# A minibinder for a Blautia metal-dependent transcriptional regulator

The target was a metal-dependent transcriptional regulator from Blautia.

Target sequence: MCKTVSIDHYLKTIYIIQHEKRFVRNIDIAAALGYTKPSVTRAVTVLKEMEYITVTGHEIRLTANGQKEALKLLEKYKTICDFLKSLGVSDASASHDACEMEHHISDETYRHLKQIFAADTLSSTSLTKSPIQH

Starting binder sequence: MSERERRRLRRRNRRVFERLKREPSPRELVEILRALKAVAGSGEAMQDAYDQFRSEAWDEAEENPELKALLEEFDAQ

Modelled complex:
Amino acid sequence: MCKTVSIDHYLKTIYIIQHEKRFVRNIDIAAALGYTKPSVTRAVTVLKEMEYITVTGHEIRLTANGQKEALKLLEKYKTICDFLKSLGVSDASASHDACEMEHHISDETYRHLKQIFAADTLSSTSLTKSPIQH
Amino acid sequence: MSERERRRLRRRNRRVFERLKREPSPRELVEILRALKAVAGSGEAMQDAYDQFRSEAWDEAEENPELKALLEEFDAQ
């Protein structure tokens, strides 16, 4: 499961980097994750084979499927993080443990978990008003 | 962590569990328990949450044979 965790982590990272920079390159991924260049190269090769990215020269781009999968993974991770925080877990522990937990929770279970916490968010009268623009 | 703080967390966790048992199926509830167990050793709050959720799931199983069977299988692992 370490390889599966690594691949999901790489895909989420590429998605985040593409929103901060014009070009995603292996060096950007290595810097963001603190991983070695050979490890990043292997992960990029796997992501290409899965058709989640394309590589042109040194530029990495998400495919439509890669974009969809990255968004799903980020949303699932965030939902699990929020769940753990609701149990009184520190932000740092929640972030670390959510990465491990996402491999044990099916997409169906995650969606029900999301619905539970979305309903809690809809009790918004317990929150101060957000500034609402037009 | 203080005893007062522990009581507040326990009450909050009970409310979270009450919501969890309403929509997820017994299989999904046990799936969540398995996920919590995998990370329970990471800290006191996580271990306490796992222990509490496991105990409350067993209480619920008294009237839910499907959940009871799944929990028996889960505990045997």

All structures and binding outcomes here were computed, and none was measured.

1. Against the target, I32Y with A45M made for a far worse predicted binder than the starting design. Binder I32, on helix 2, had rested against target F83 and T109, while binder A45 only grazed target G88. The variant could not be placed reliably, leaving no new contacts to inspect. Position 32 had more to lose and was the likelier cause.

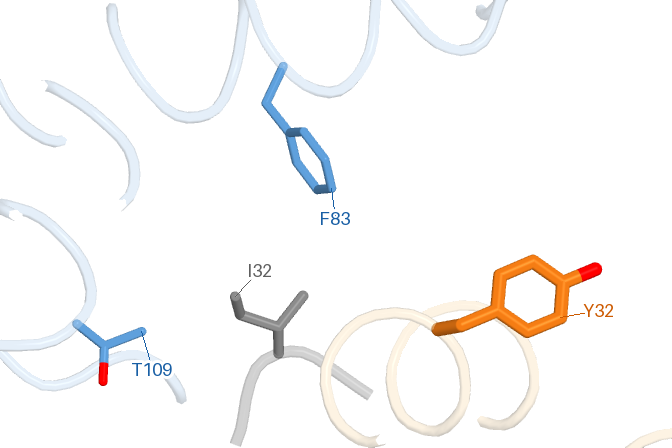
I32Y near target F83 and T109, with the variant overlaid on the earlier pose, the old side chain gray, the new one orange and target residues blue. Dashes in these pictures mark polar contacts in a single prediction; a bond that most other predictions lack is treated as absent in the text.

2. Given L20H and E28A, binding was expected to diminish. Binder L20 had touched target F83, whereas histidine found no stable partner. Alanine at 28 removed a negative charge near target E108, but also gave up the contact with target T109 and the hydrogen bond to target H112. Helix 1 lost packing against target L87 and I116 as well. Any relief of repulsion was apparently outweighed.

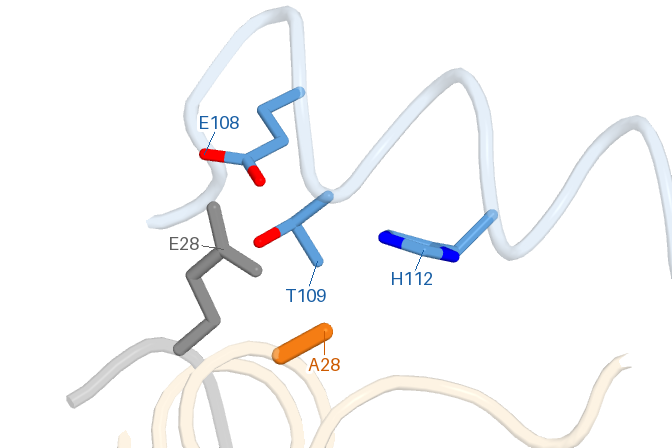
E28A beside target E108, T109 and H112.

3. The R12K, A38S variant was predicted to keep about the affinity of the incumbent, still the starting design. Lysine preserved arginine's hydrogen bond to the backbone of target S86 and added some packing there, and serine lay against target H104 as alanine had. Both changes were conservative, and neither was kept.

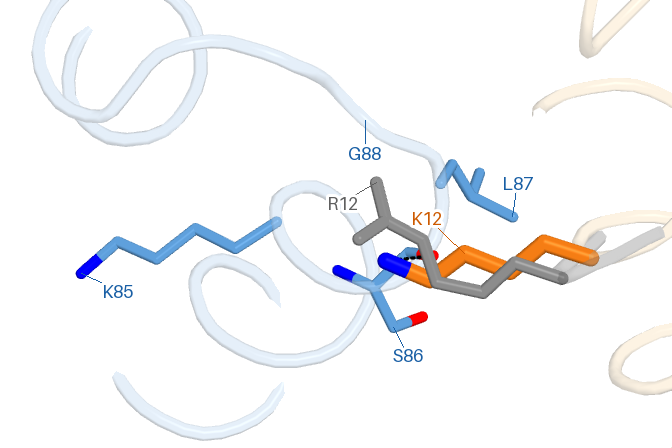
R12K beside target K85, S86, L87 and G88.

4. As far as predicted binding went, P24L with D48E was beneficial, and this variant became the incumbent. In the loop between the binder's first two helices, proline had reached only target I116; leucine reached target H112 too. Position 48, on helix 3, had no lasting contact before or after. The longer hydrophobic side chain at 24 was therefore the plausible source of the gain, although it was not tested alone.

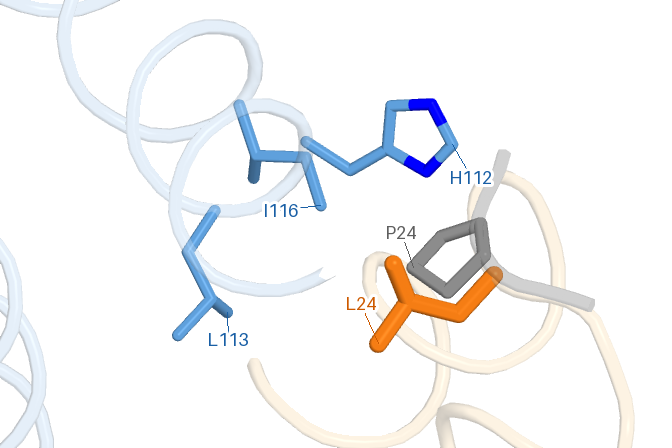
P24L beside target H112, L113 and I116.

5. With A45Q and A49I, modelled binding improved, and both helix 3 changes were carried forward. Glutamine kept the contact that alanine made with target V89 in the incumbent and added a hydrogen bond to the backbone of target G88. Loops often leave backbone groups free for such a partner. Isoleucine, like alanine before it, sat against target L87 but offered more nonpolar surface. Binder R12 and N13 also settled onto that leucine, though R12 lost its hydrogen bond to target S86. Either change, or both, could have brought the gain.

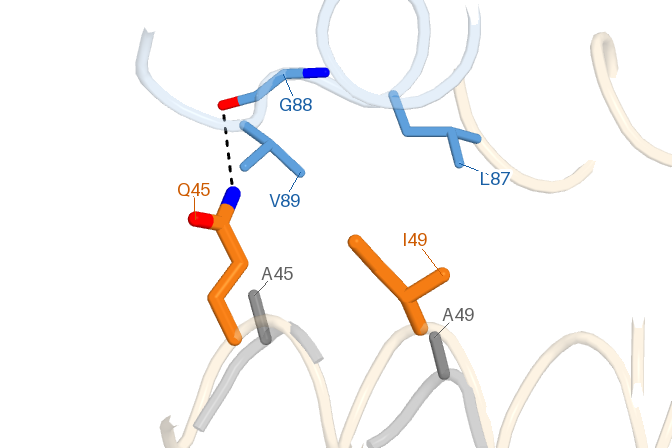
A45Q and A49I beside target L87, G88 and V89.

6. Changed by L20R and I32S, the binder was predicted to bind far less strongly. In the incumbent, binder L20 and I32 both lay against target F83, with I32 also reaching target I105 and L113. No trustworthy pose emerged for the variant. Presenting a charge and a small polar group to this hydrophobic patch probably cost a good deal of packing.

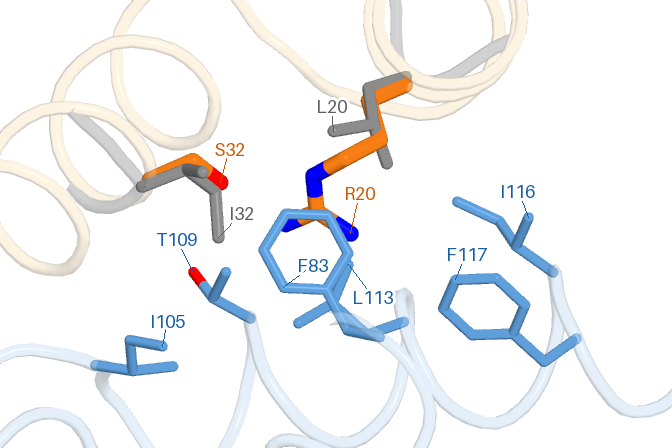
L20R and I32S, overlaid on the earlier pose, near target F83, I105, T109, L113, I116 and F117.

7. V16I with R22E made for an essentially unchanged binder in the prediction, and the incumbent stayed. On helix 1, valine had touched target F83 and L87; isoleucine kept L87 but exchanged F83 for target S86 and F117, which looked like an even trade. Binder position 22 had no persistent contact with either charge.

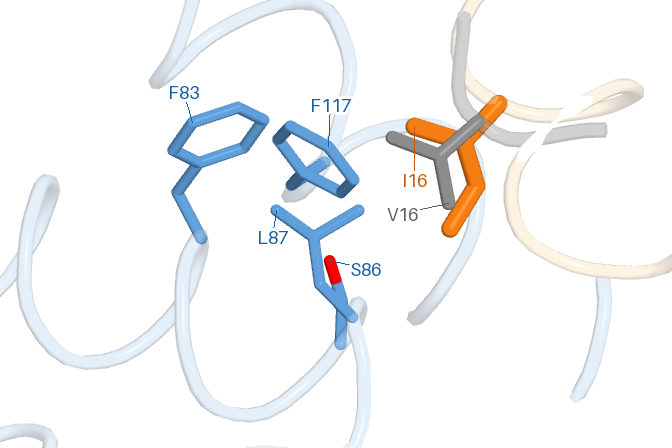
V16I beside target F83, S86, L87 and F117.

8. Given R15I and L24R, expected binding was greatly diminished. Arginine at 24 only brushed target I116, where leucine had packed against both that residue and target H112. Binder R19 also lost its hydrogen bond to the I116 backbone, and binder I32 lost target I105. Position 15 stayed out of steady contact, so the loss of hydrophobic packing in the loop was the more direct explanation.

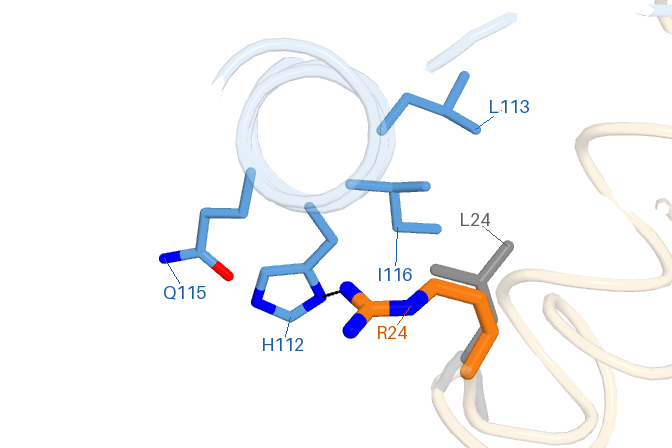
L24R beside target H112, L113, Q115 and I116.

9. The L20E, V39K variant was predicted to lose affinity. Lysine, on helix 2, kept valine's contacts with target D97, E100 and M101 and formed salt bridges to the acidic pair. However, binder S42 lost its hydrogen bond to D97, and binder M46 came away from target V89 and D97. Glutamate at 20 meanwhile lay against target F83 and L113, a nonpolar setting for a carboxylate. Either cost might have exceeded the value of the salt bridges.

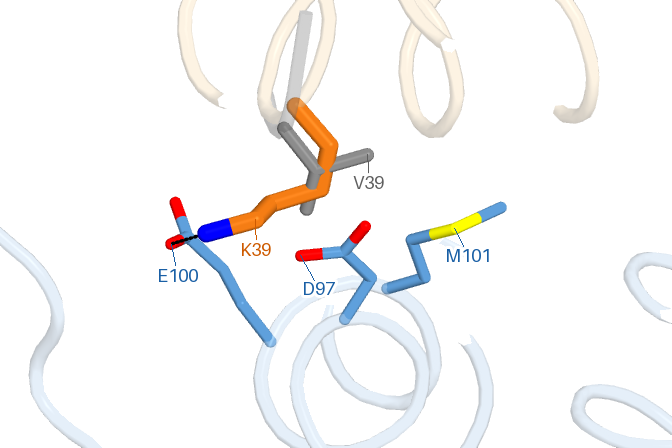
V39K beside target D97, E100 and M101.

10. For computed binding, R15I with A35Q was strongly detrimental. Binder A35, on helix 2, had fitted against target M101 and I105. Glutamine kept those contacts and added target H104, but binder I32, L36 and A38 lost target I105, M101 and H104, respectively. This suggested that the longer side chain held its neighbors off the surface. R15I again made no steady contact, but having also featured in trial 8, it could not be cleared of an indirect effect.

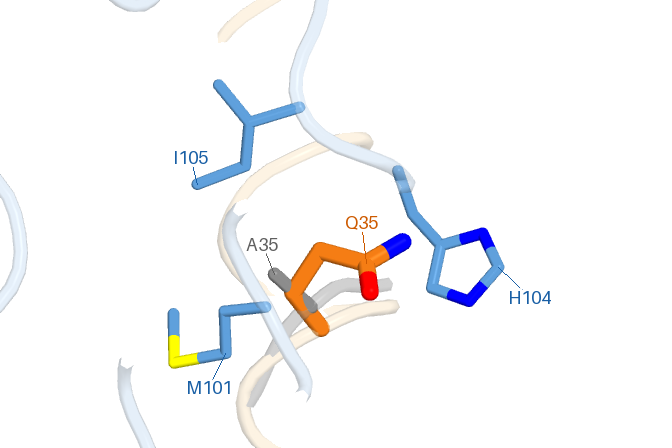
A35Q beside target M101, H104 and I105.

11. With L24Q and I32Y, predicted binding suffered badly. The changes replaced the leucine that covered target H112 and I116 and the isoleucine that met target F83, I105 and L113. The variant's placement was too uncertain to read contacts from, so I could only infer that polar groups were unwelcome at one or both sites.

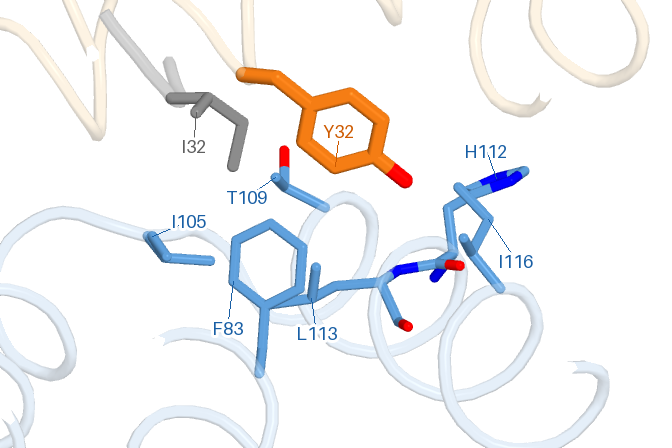
I32Y with target F83, I105, T109, H112, L113 and I116.

12. Carrying R22S and I32Y, the binder was expected to bind much less strongly. Tyrosine retained target F83 but lost isoleucine's contacts with target I105 and L113. Binder position 22 remained without a stable partner and had tolerated a charge reversal in trial 7, which made this the clearest evidence against tyrosine at 32.

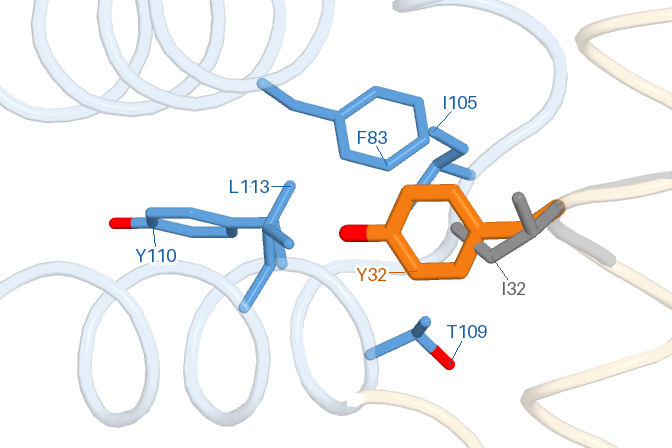
I32Y beside target F83, I105, T109, Y110 and L113.

13. Against the target, E31Y with V39K made for a worse modelled binder. Binder E31, on helix 2, had hydrogen-bonded to target T109 and to the side chain and backbone of target S106; tyrosine merely leaned on S106. Lysine at 39 again formed salt bridges with target D97 and E100, and again binder S42 lost its bond to D97 and binder M46 left target V89. The repetition suggested that lysine disturbed its neighbors, though the lost hydrogen bonds at 31 could equally explain the decline.

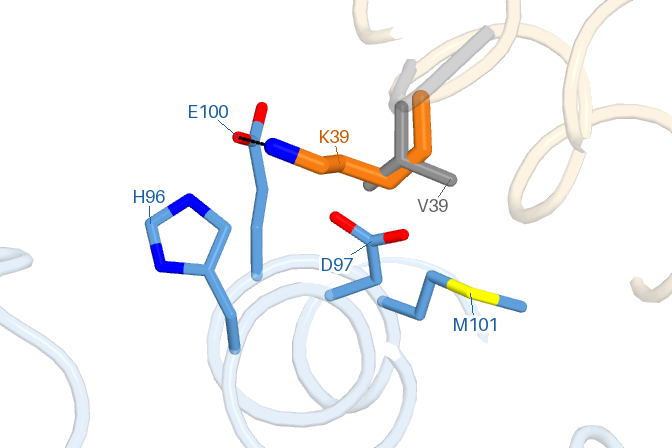
V39K beside target H96, D97, E100 and M101.

14. Given L20Y and L24A, the prediction was for diminished binding. Tyrosine at 20 touched target L113 and I116 in place of leucine's partner, target F83. Alanine at 24 was presumably too short to reach target H112 and I116, and held neither. Each change surrendered existing packing, so the blame could not be apportioned.

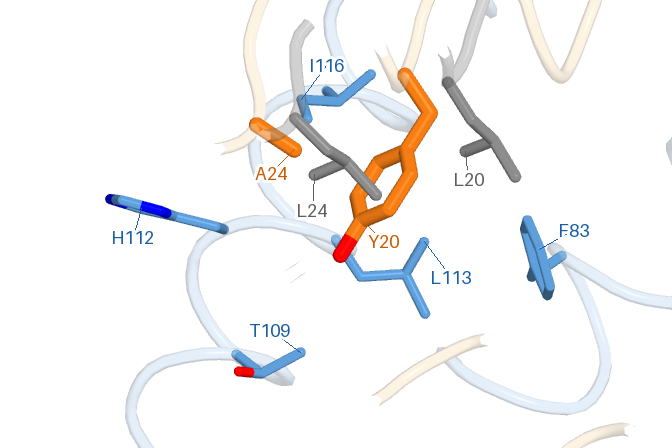
L20Y and L24A beside target F83, T109, H112, L113 and I116.

15. The L24M, I32W variant was predicted to roughly match the incumbent's affinity and was not adopted. Methionine preserved leucine's contacts and added target L113. Tryptophan kept target F83, I105 and L113 and extended to target I80, M101 and T109, but binder V16 and F53 lost F83, perhaps cancelling the gain. Bulk alone thus seemed not to explain the tyrosine results; ring shape or the hydroxyl may have mattered more.

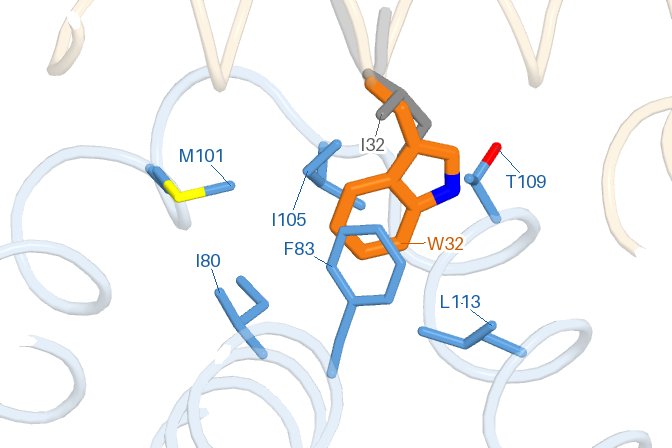
I32W among target I80, F83, M101, I105, T109 and L113.

16. As far as predicted binding went, E31K with A35K was severely detrimental, and no dependable pose was found. Lysine at 31 could not accept hydrogen bonds from target S106 and T109 as glutamate could, and lysine at 35 put a long, charged side chain where alanine had met target M101 and I105. Either might have unseated helix 2.

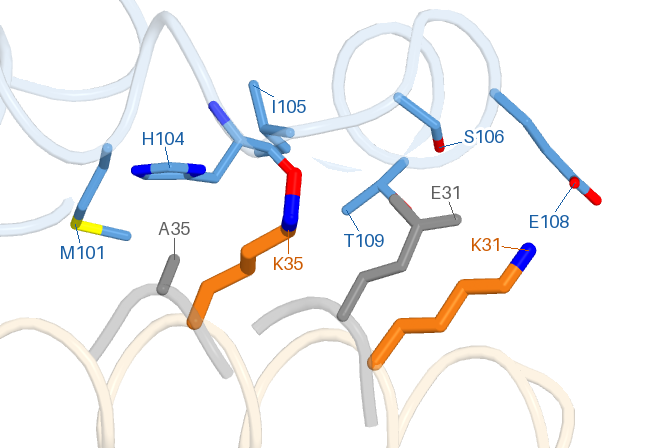
A35K and E31K with target M101, H104, I105, S106, E108 and T109.

The best design overall came from trial 5. It carried P24L, A45Q, D48E and A49I, had a confidently modelled interface, and was predicted to bind far better than the start.

Final binder sequence: MSERERRRLRRRNRRVFERLKRELSPRELVEILRALKAVAGSGEQMQEIYDQFRSEAWDEAEENPELKALLEEFDAQ

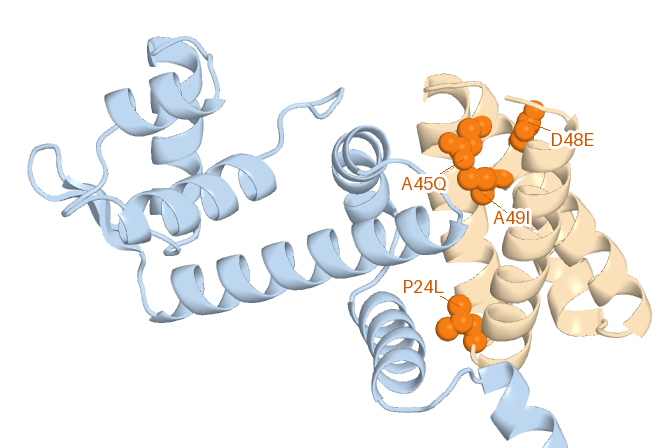
The final complex, with the target pale blue, the binder pale orange and the side chains that differ from the start as orange spheres.

The predictions favored hydrophobic coverage of target F83, L87, M101, I105 and L113, supplied by binder V16, L20, I32, A35, L36, I49 and F53. Since changes came in pairs, preferences at single positions remained inferences. On the binder, these were leucine at 20, isoleucine or tryptophan at 32, a small residue at 35, isoleucine at 49, and leucine or methionine at 24 to cover target H112 and I116. Around this core, the favored design kept polar partners: binder R19 for target D120, binder E28 for target H112, binder E31 for target S106 and T109, binder S42 for target D97, and binder Q45 for the backbone of target G88.

The predictions argued against tyrosine or serine at binder position 32, polar or charged replacements at 20 and 24, alanine at 24, long side chains at 35, and giving up glutamate at 31. They also gave no support to lysine at 39, whose new salt bridges came with the loss of neighboring contacts.